The target was the FecR N-terminal domain-containing protein from Nitrosospira briensis.

Target sequence: MAGVQREDIVWKTAVEWVIREHGSSNSADLKELIAWLNQDSSHRAAYEEASRIWLLAVFVPSSTPPSNE

Starting nanobody (both chains numbered sequentially): DVQLVESGGGLVQAGGSLRVSCAASGRSSIPYAMGWFRQAPGKEREFVAAITWTLGVTYYADSVKGRFTISRDSAKNTVYLQMNSLKPEDTAVYYCAAEIPVRDPYTGRPVLKIYWGQGTQVTVSS

Predicted starting complex, target first:
Amino acid sequence: MAGVQREDIVWKTAVEWVIREHGSSNSADLKELIAWLNQDSSHRAAYEEASRIWLLAVFVPSSTPPSNE
Amino acid sequence: DVQLVESGGGLVQAGGSLRVSCAASGRSSIPYAMGWFRQAPGKEREFVAAITWTLGVTYYADSVKGRFTISRDSAKNTVYLQMNSLKPEDTAVYYCAAEIPVRDPYTGRPVLKIYWGQGTQVTVSS
Repeated sequence: MAGVQREDIVWKTAVEWVIREHGSSNSADLKELIAWLNQDSSHRAAYEEASRIWLLAVFVPSSTPPSNE
Repeated sequence: DVQLVESGGGLVQAGGSLRVSCAASGRSSIPYAMGWFRQAPGKEREFVAAITWTLGVTYYADSVKGRFTISRDSAKNTVYLQMNSLKPEDTAVYYCAAEIPVRDPYTGRPVLKIYWGQGTQVTVSS
């Protein structure tokens, strides 16, 4: 549990950043995100993977009707 | 409202290159991400490439990695797809897509809306 929990925390944090970015982001949020990404290469890797998953989920046209039908 | 206008499609021989572009106009909202999808006749629309706007993080379908490059010009709200080493199986209508935050007129909350272009035909002859 201990060794895996740190990577789980980094992953959870990255997912929360992606959600905030798509909810109500602003310039202060961007500065905070960049600071977090620069703390450790694992933070950047997790953020990039979370962003990829979000983009693929949002852009899957055959499983979700367009919101502006 | 937001309009996506693709350009740059055409006919090219296998092994050739082509660059398509997509400009977002209308509302002044900044997209979170833009990307490209493609659809060949009789097939489902498939993901090709995407780029996030603020940090420029890129993603590619395995079928195009190493051959296609997505880029953006944030000053022009424009995304580009440089397609190299084209194969006949790359033949499709290429659609631009953008993820843009808008206010829901019923709830007032910001929501993400996906906008699609009308597509541009890319044909790769052998």

All structures and binding effects were predicted from computer models, and none was measured.

## Trial 1: Tyr59Arg

In the Tyr59Arg variant, predicted recognition of the target was poorer. The binder's Tyr59, in CDR2, had packed against target Glu48, Ser51, Arg52 and Leu55 and hydrogen-bonded to the backbone of Glu48 and Arg52. The variant could not be placed reliably, but a positive charge beside target Arg52 may have been unfavorable. The starting design remained the running best.

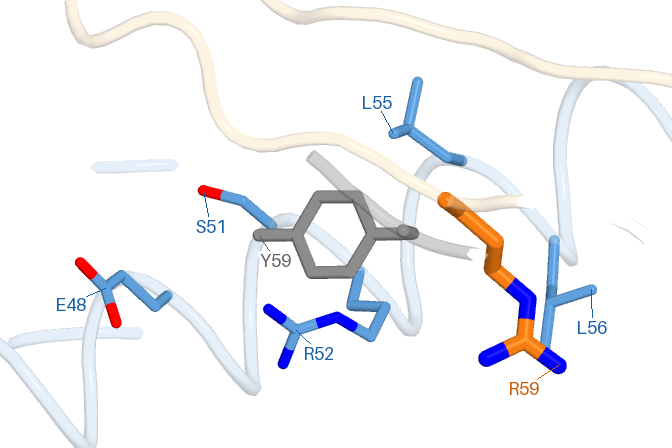
Tyr59Arg near target Glu48, Arg52 and Leu55, with the old side chain gray, the new one orange and target residues blue. The close-ups each come from a single predicted structure, whose polar contacts are dashed; a bond that most other predictions lack is treated as absent in the text.

## Trial 2: Ile100Ala

In a word, the prediction for Ile100Ala was better. Neither side chain at this CDR3 position touched the target consistently, so the effect was probably indirect. Binder Tyr32 gained a hydrogen bond to the backbone of target His22, while binder Ala50 and Leu55 reached target Phe59 and Leu33, respectively. Binder Glu99 lost its packing on Phe59, and Leu112 left His22. The variant became the running best.

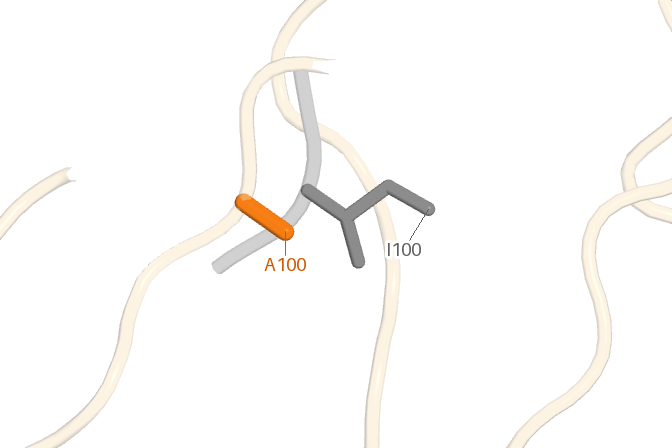
Ile100Ala, with no target residue close enough to be drawn.

## Trial 3: Ala33Pro + Thr52Tyr + Ala98Val

With Ala33Pro + Thr52Tyr + Ala98Val, affinity was expected to decrease. Binder Ala33 (CDR1) had rested on target Phe59, Thr52 (CDR2) had met target Leu55, and Ala98 (CDR3) had only grazed Phe59. No dependable complex emerged. Larger side chains could have crowded this patch, or proline could have strained the backbone. All three were discarded.

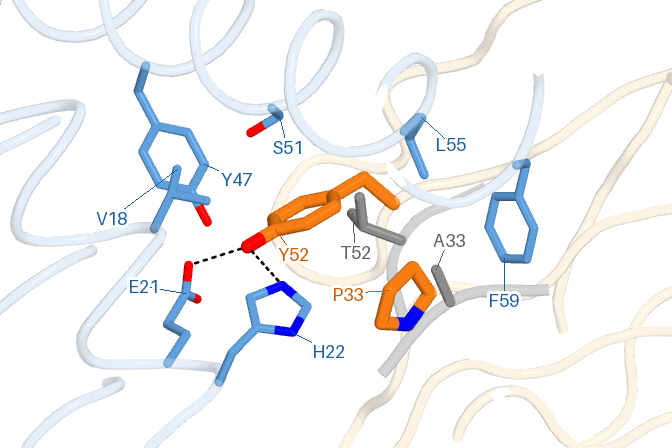
Thr52Tyr and Ala33Pro near target His22, Leu55 and Phe59.

## Trial 4: Leu55Asp

Leu55Asp sharply lowered predicted affinity and was rejected. The binder's Leu55, in CDR2, had nestled against target Leu30, Leu33 and Tyr47. The variant's orientation was uncertain, but burying a carboxylate among such nonpolar groups would mean shedding water with little in return.

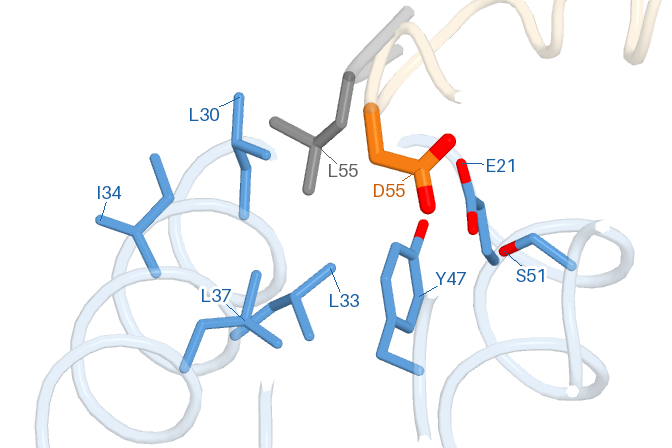
Leu55Asp, laid onto the earlier design's pose, near target Leu30, Leu33 and Tyr47.

## Trial 5: Leu55Tyr

In predicted binding, the Leu55Tyr variant was essentially unchanged. Tyrosine kept target Tyr47 and exchanged target Leu30 and Leu33 for Leu37. Elsewhere, binder Tyr32, Leu112 and Trp116 picked up target Glu21, His22 and Ser62, respectively. Together with the aspartate result, this suggested that the site needed nonpolar surface more than an exact shape. Leucine was retained.

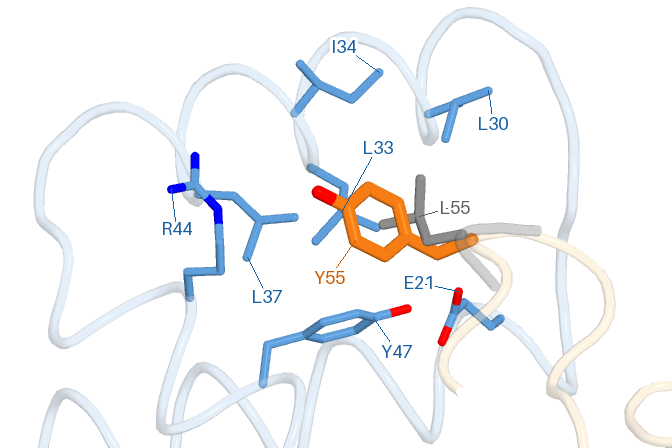
Leu55Tyr near target Leu30, Leu33, Leu37 and Tyr47.

## Trial 6: Gly35Tyr

Gly35Tyr was a predicted loss for binding. The binder's Gly35, in CDR1, had just brushed target Phe59, and the variant yielded no trustworthy arrangement. The absence of a side chain probably left room for the target's ring, which tyrosine would have obstructed. Glycine stayed.

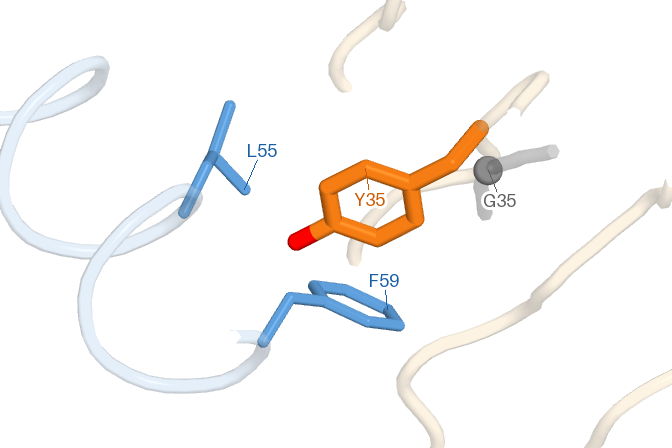
Gly35Tyr near target Leu55 and Phe59.

## Trial 7: Ala50Met + Thr54Ile + Tyr59Gln

In the Ala50Met + Thr54Ile + Tyr59Gln variant, computed recognition was far poorer. Within CDR2, Ala50 had touched target Leu55 and Phe59, Thr54 target Leu30, and Tyr59 target Arg52 and Leu56. The new contacts could not be established. Methionine added bulk, isoleucine removed a hydroxyl and glutamine removed a ring, but this trial could not separate their effects. None was kept.

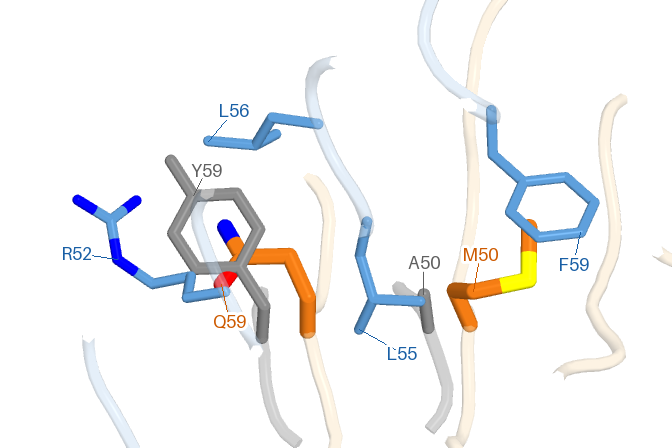
Tyr59Gln and Ala50Met near target Arg52, Leu55, Leu56 and Phe59.

## Trial 8: Val57Leu + Glu99Ser + Leu112Ile

The forecast for Val57Leu + Glu99Ser + Leu112Ile was much worse, and the set was dropped. Binder Val57 (CDR2) had lain against target Tyr47, Glu48 and Ser51. In CDR3, Glu99 had hydrogen-bonded to target His22 and Trp54 and touched Val58, while Leu112 leaned on Trp54. The models gave no clear complex. Serine was plausibly too short to bridge the two rings, although the other mutations could have contributed.

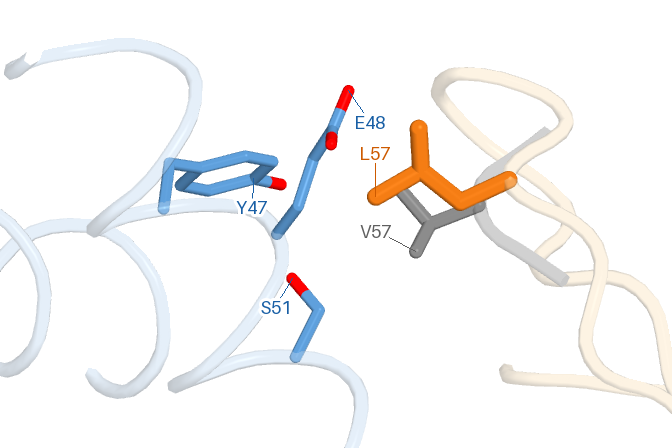
Val57Leu near target Tyr47, Glu48 and Ser51.

## Trial 9: Tyr32Asn + Val57Asn + Leu112Glu

With Tyr32Asn + Val57Asn + Leu112Glu, affinity was expected to fall steeply. Binder Tyr32 (CDR1) had packed on target His22 and bonded to its backbone, Val57 had covered the helix around target Tyr47, and Leu112 had met target Trp54. No convincing placement was found. Making all three more polar may have cost nonpolar packing, though no single mutation could be blamed. The running best stood.

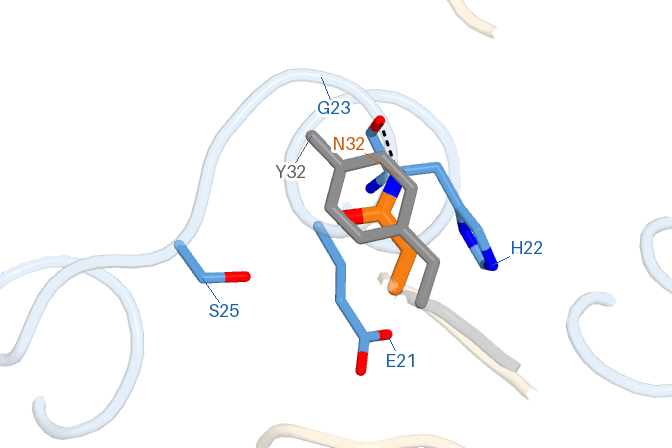
Tyr32Asn near target Glu21, His22, Gly23 and Ser25.

## Trial 10: Glu99Gly

Glu99Gly greatly lowered modelled affinity and left the binder without a well-defined position. It removed the carboxylate that had bonded to target His22 and Trp54, along with the packing on target Val58, and may also have loosened CDR3. Made alone, the mutation supported the idea that shortening this side chain had hurt in trial 8. Glutamate was retained.

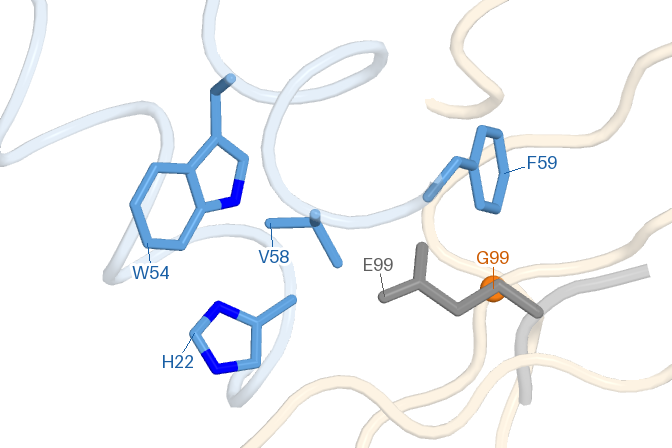
Glu99Gly near target His22, Trp54, Val58 and Phe59.

## Trial 11: Val111Asn

In expected binding, the Val111Asn variant was about the same. Neither residue at this CDR3 position made lasting contact with the target, which probably explained the tolerance. Binder Tyr32 gained a hydrogen bond to the backbone of target Gly23, and Leu112 touched target His22, without clear benefit. The mutation was not carried forward.

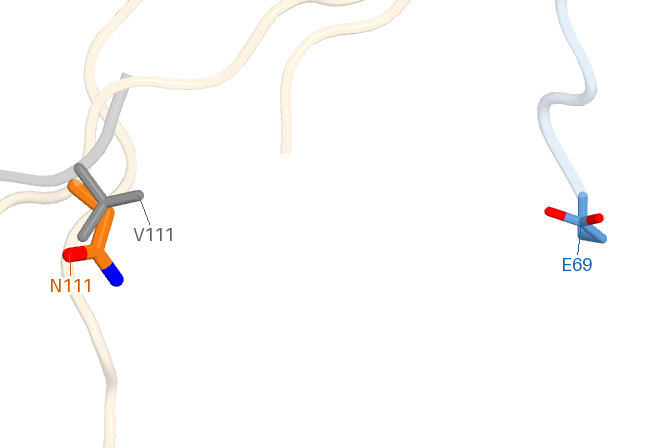
Val111Asn with target Glu69.

## Trial 12: Ala97Gln

Ala97Gln was a computed loss for binding and was set aside. The methyl group of binder Ala97, at the base of CDR3, had packed on target Phe59. The variant's contacts were unresolved, but a longer, polar side chain probably fitted poorly beside that ring, echoing the result at binder position 35.

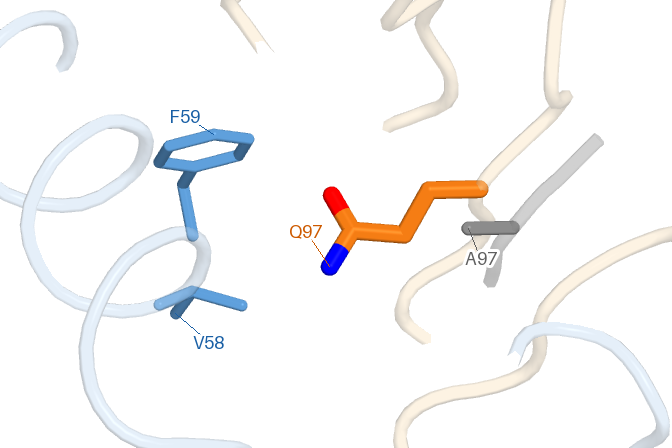
Ala97Gln near target Val58 and Phe59.

## Trial 13: Tyr59Gln

In the Tyr59Gln variant, predicted recognition was intact. Like tyrosine, glutamine packed on target Arg52 and Leu56, and binder Phe47 gained contact with Leu56. A ring therefore seemed dispensable, consistent with charge or length having been arginine's problem in trial 1. The loss in trial 7 now pointed toward Ala50Met, Thr54Ile or an interaction among the mutations. Tyrosine stayed.

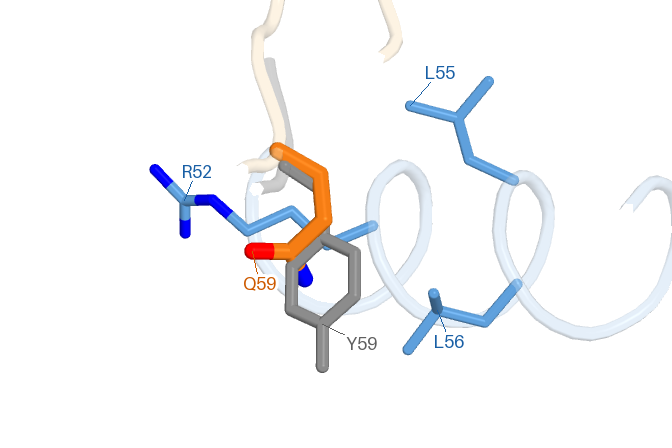
Tyr59Gln near target Arg52, Leu55 and Leu56.

## Trial 14: Tyr32Lys

The prediction for Tyr32Lys was far better. Lysine kept the packing on target His22 but lost the hydrogen bond to its backbone. Binder Thr54 gained packing on target Glu21, and binder Glu99 on His22. The positive charge may have complemented nearby Glu21, but no salt bridge appeared, and the contacts did not fully explain so large a gain. This variant became the running best.

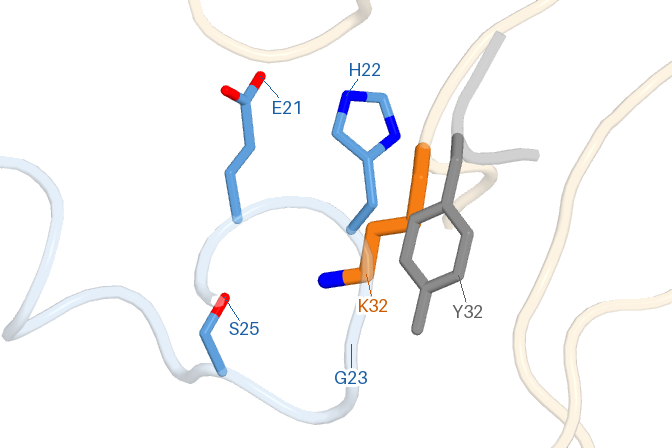
Tyr32Lys near target Glu21, His22, Gly23 and Ser25.

## Trial 15: Ala33Ser + Tyr106Leu + Ile114Leu

With Ala33Ser + Tyr106Leu + Ile114Leu, affinity was expected to increase. Binder Ser33 remained small and stayed against target Phe59. In CDR3, position 106 had no stable contact before or after, while position 114 shifted from target Val58 to Phe59. Binder Lys32 gained a hydrogen bond to the backbone of target Gly23. A closer fit around Phe59 was plausible, but credit could not be divided. All three entered the running best.

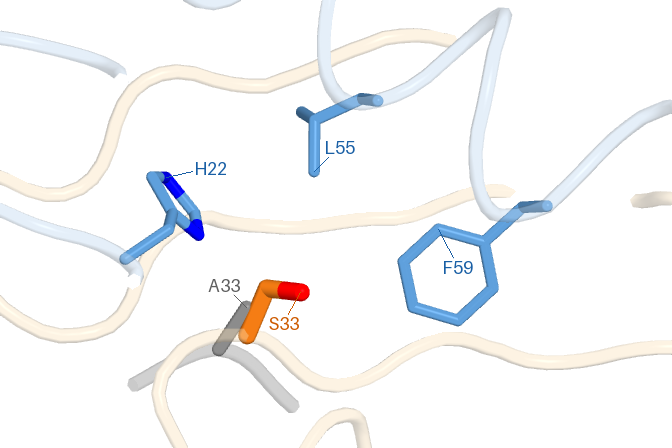
Ala33Ser near target His22, Leu55 and Phe59.

## Trial 16: Pro101Leu + Pro110Lys + Lys113Arg

Pro101Leu + Pro110Lys + Lys113Arg left predicted affinity roughly unchanged. In CDR3, Leu101 packed on target Gly23 and Ser24, where proline had only skimmed Gly23. Lys110 newly grazed Ser24, and position 113 still lacked a regular partner. Binder Glu99 lost its packing on target Trp54, perhaps offsetting these peripheral additions. The mutations were not adopted.

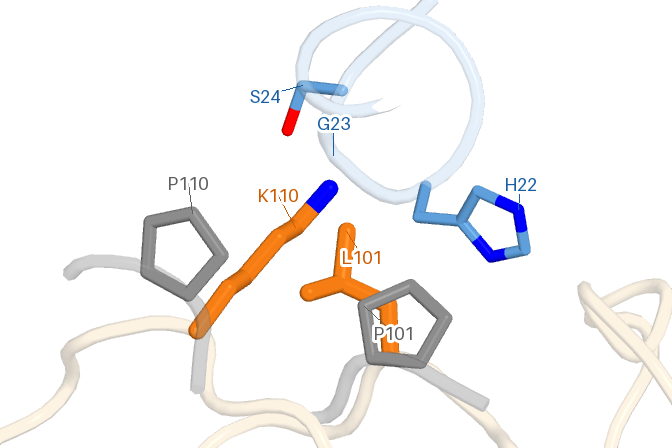
Pro101Leu and Pro110Lys near target His22, Gly23 and Ser24.

## The final design

The best design overall came from trial 15 and carried Tyr32Lys + Ala33Ser + Ile100Ala + Tyr106Leu + Ile114Leu. It was predicted to bind far better than the starting nanobody, with moderate confidence in the modelled interface.

Final sequence: DVQLVESGGGLVQAGGSLRVSCAASGRSSIPKSMGWFRQAPGKEREFVAAITWTLGVTYYADSVKGRFTISRDSAKNTVYLQMNSLKPEDTAVYYCAAEAPVRDPLTGRPVLKLYWGQGTQVTVSS

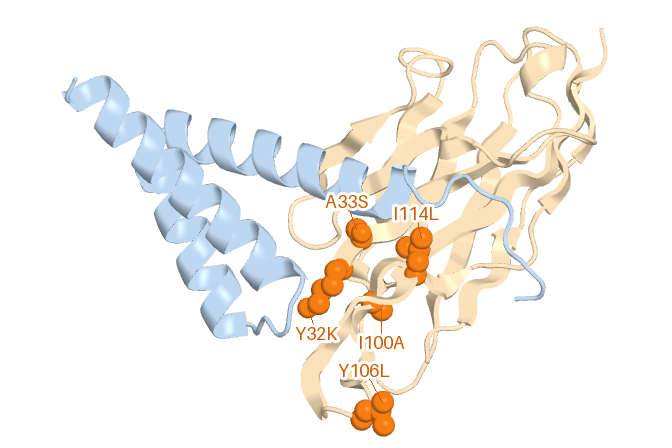
The final complex, with the target pale blue, the binder pale orange and side chains that differ from the start as orange spheres.

## What the target wanted

The predictions favored a close-fitting, largely nonpolar cradle for target Phe59, formed by binder Ser33, Phe37, Phe47, Ala50 and Leu114. Small residues at nearby binder positions 35 and 97 fared better than the larger ones tried. Binder position 55 suited leucine or tyrosine against target Tyr47 and neighboring leucines. Binder position 59 accepted tyrosine or uncharged glutamine beside target Arg52.

Among polar contacts, the models favored binder Glu99 bridging target His22 and Trp54. They also favored binder Lys32, which in the final complex packed on His22 and hydrogen-bonded to target Ser25 and the Gly23 backbone. Binder Thr54 bonded to target Glu21, and framework Arg45 to the backbone of target Ser62 and Thr64, though neither was tested alone. Alanine was preferred to isoleucine at binder position 100, despite lacking steady contact.

The predictions argued against crowding target Phe59, placing aspartate at binder position 55 or arginine at 59, and shortening binder Glu99.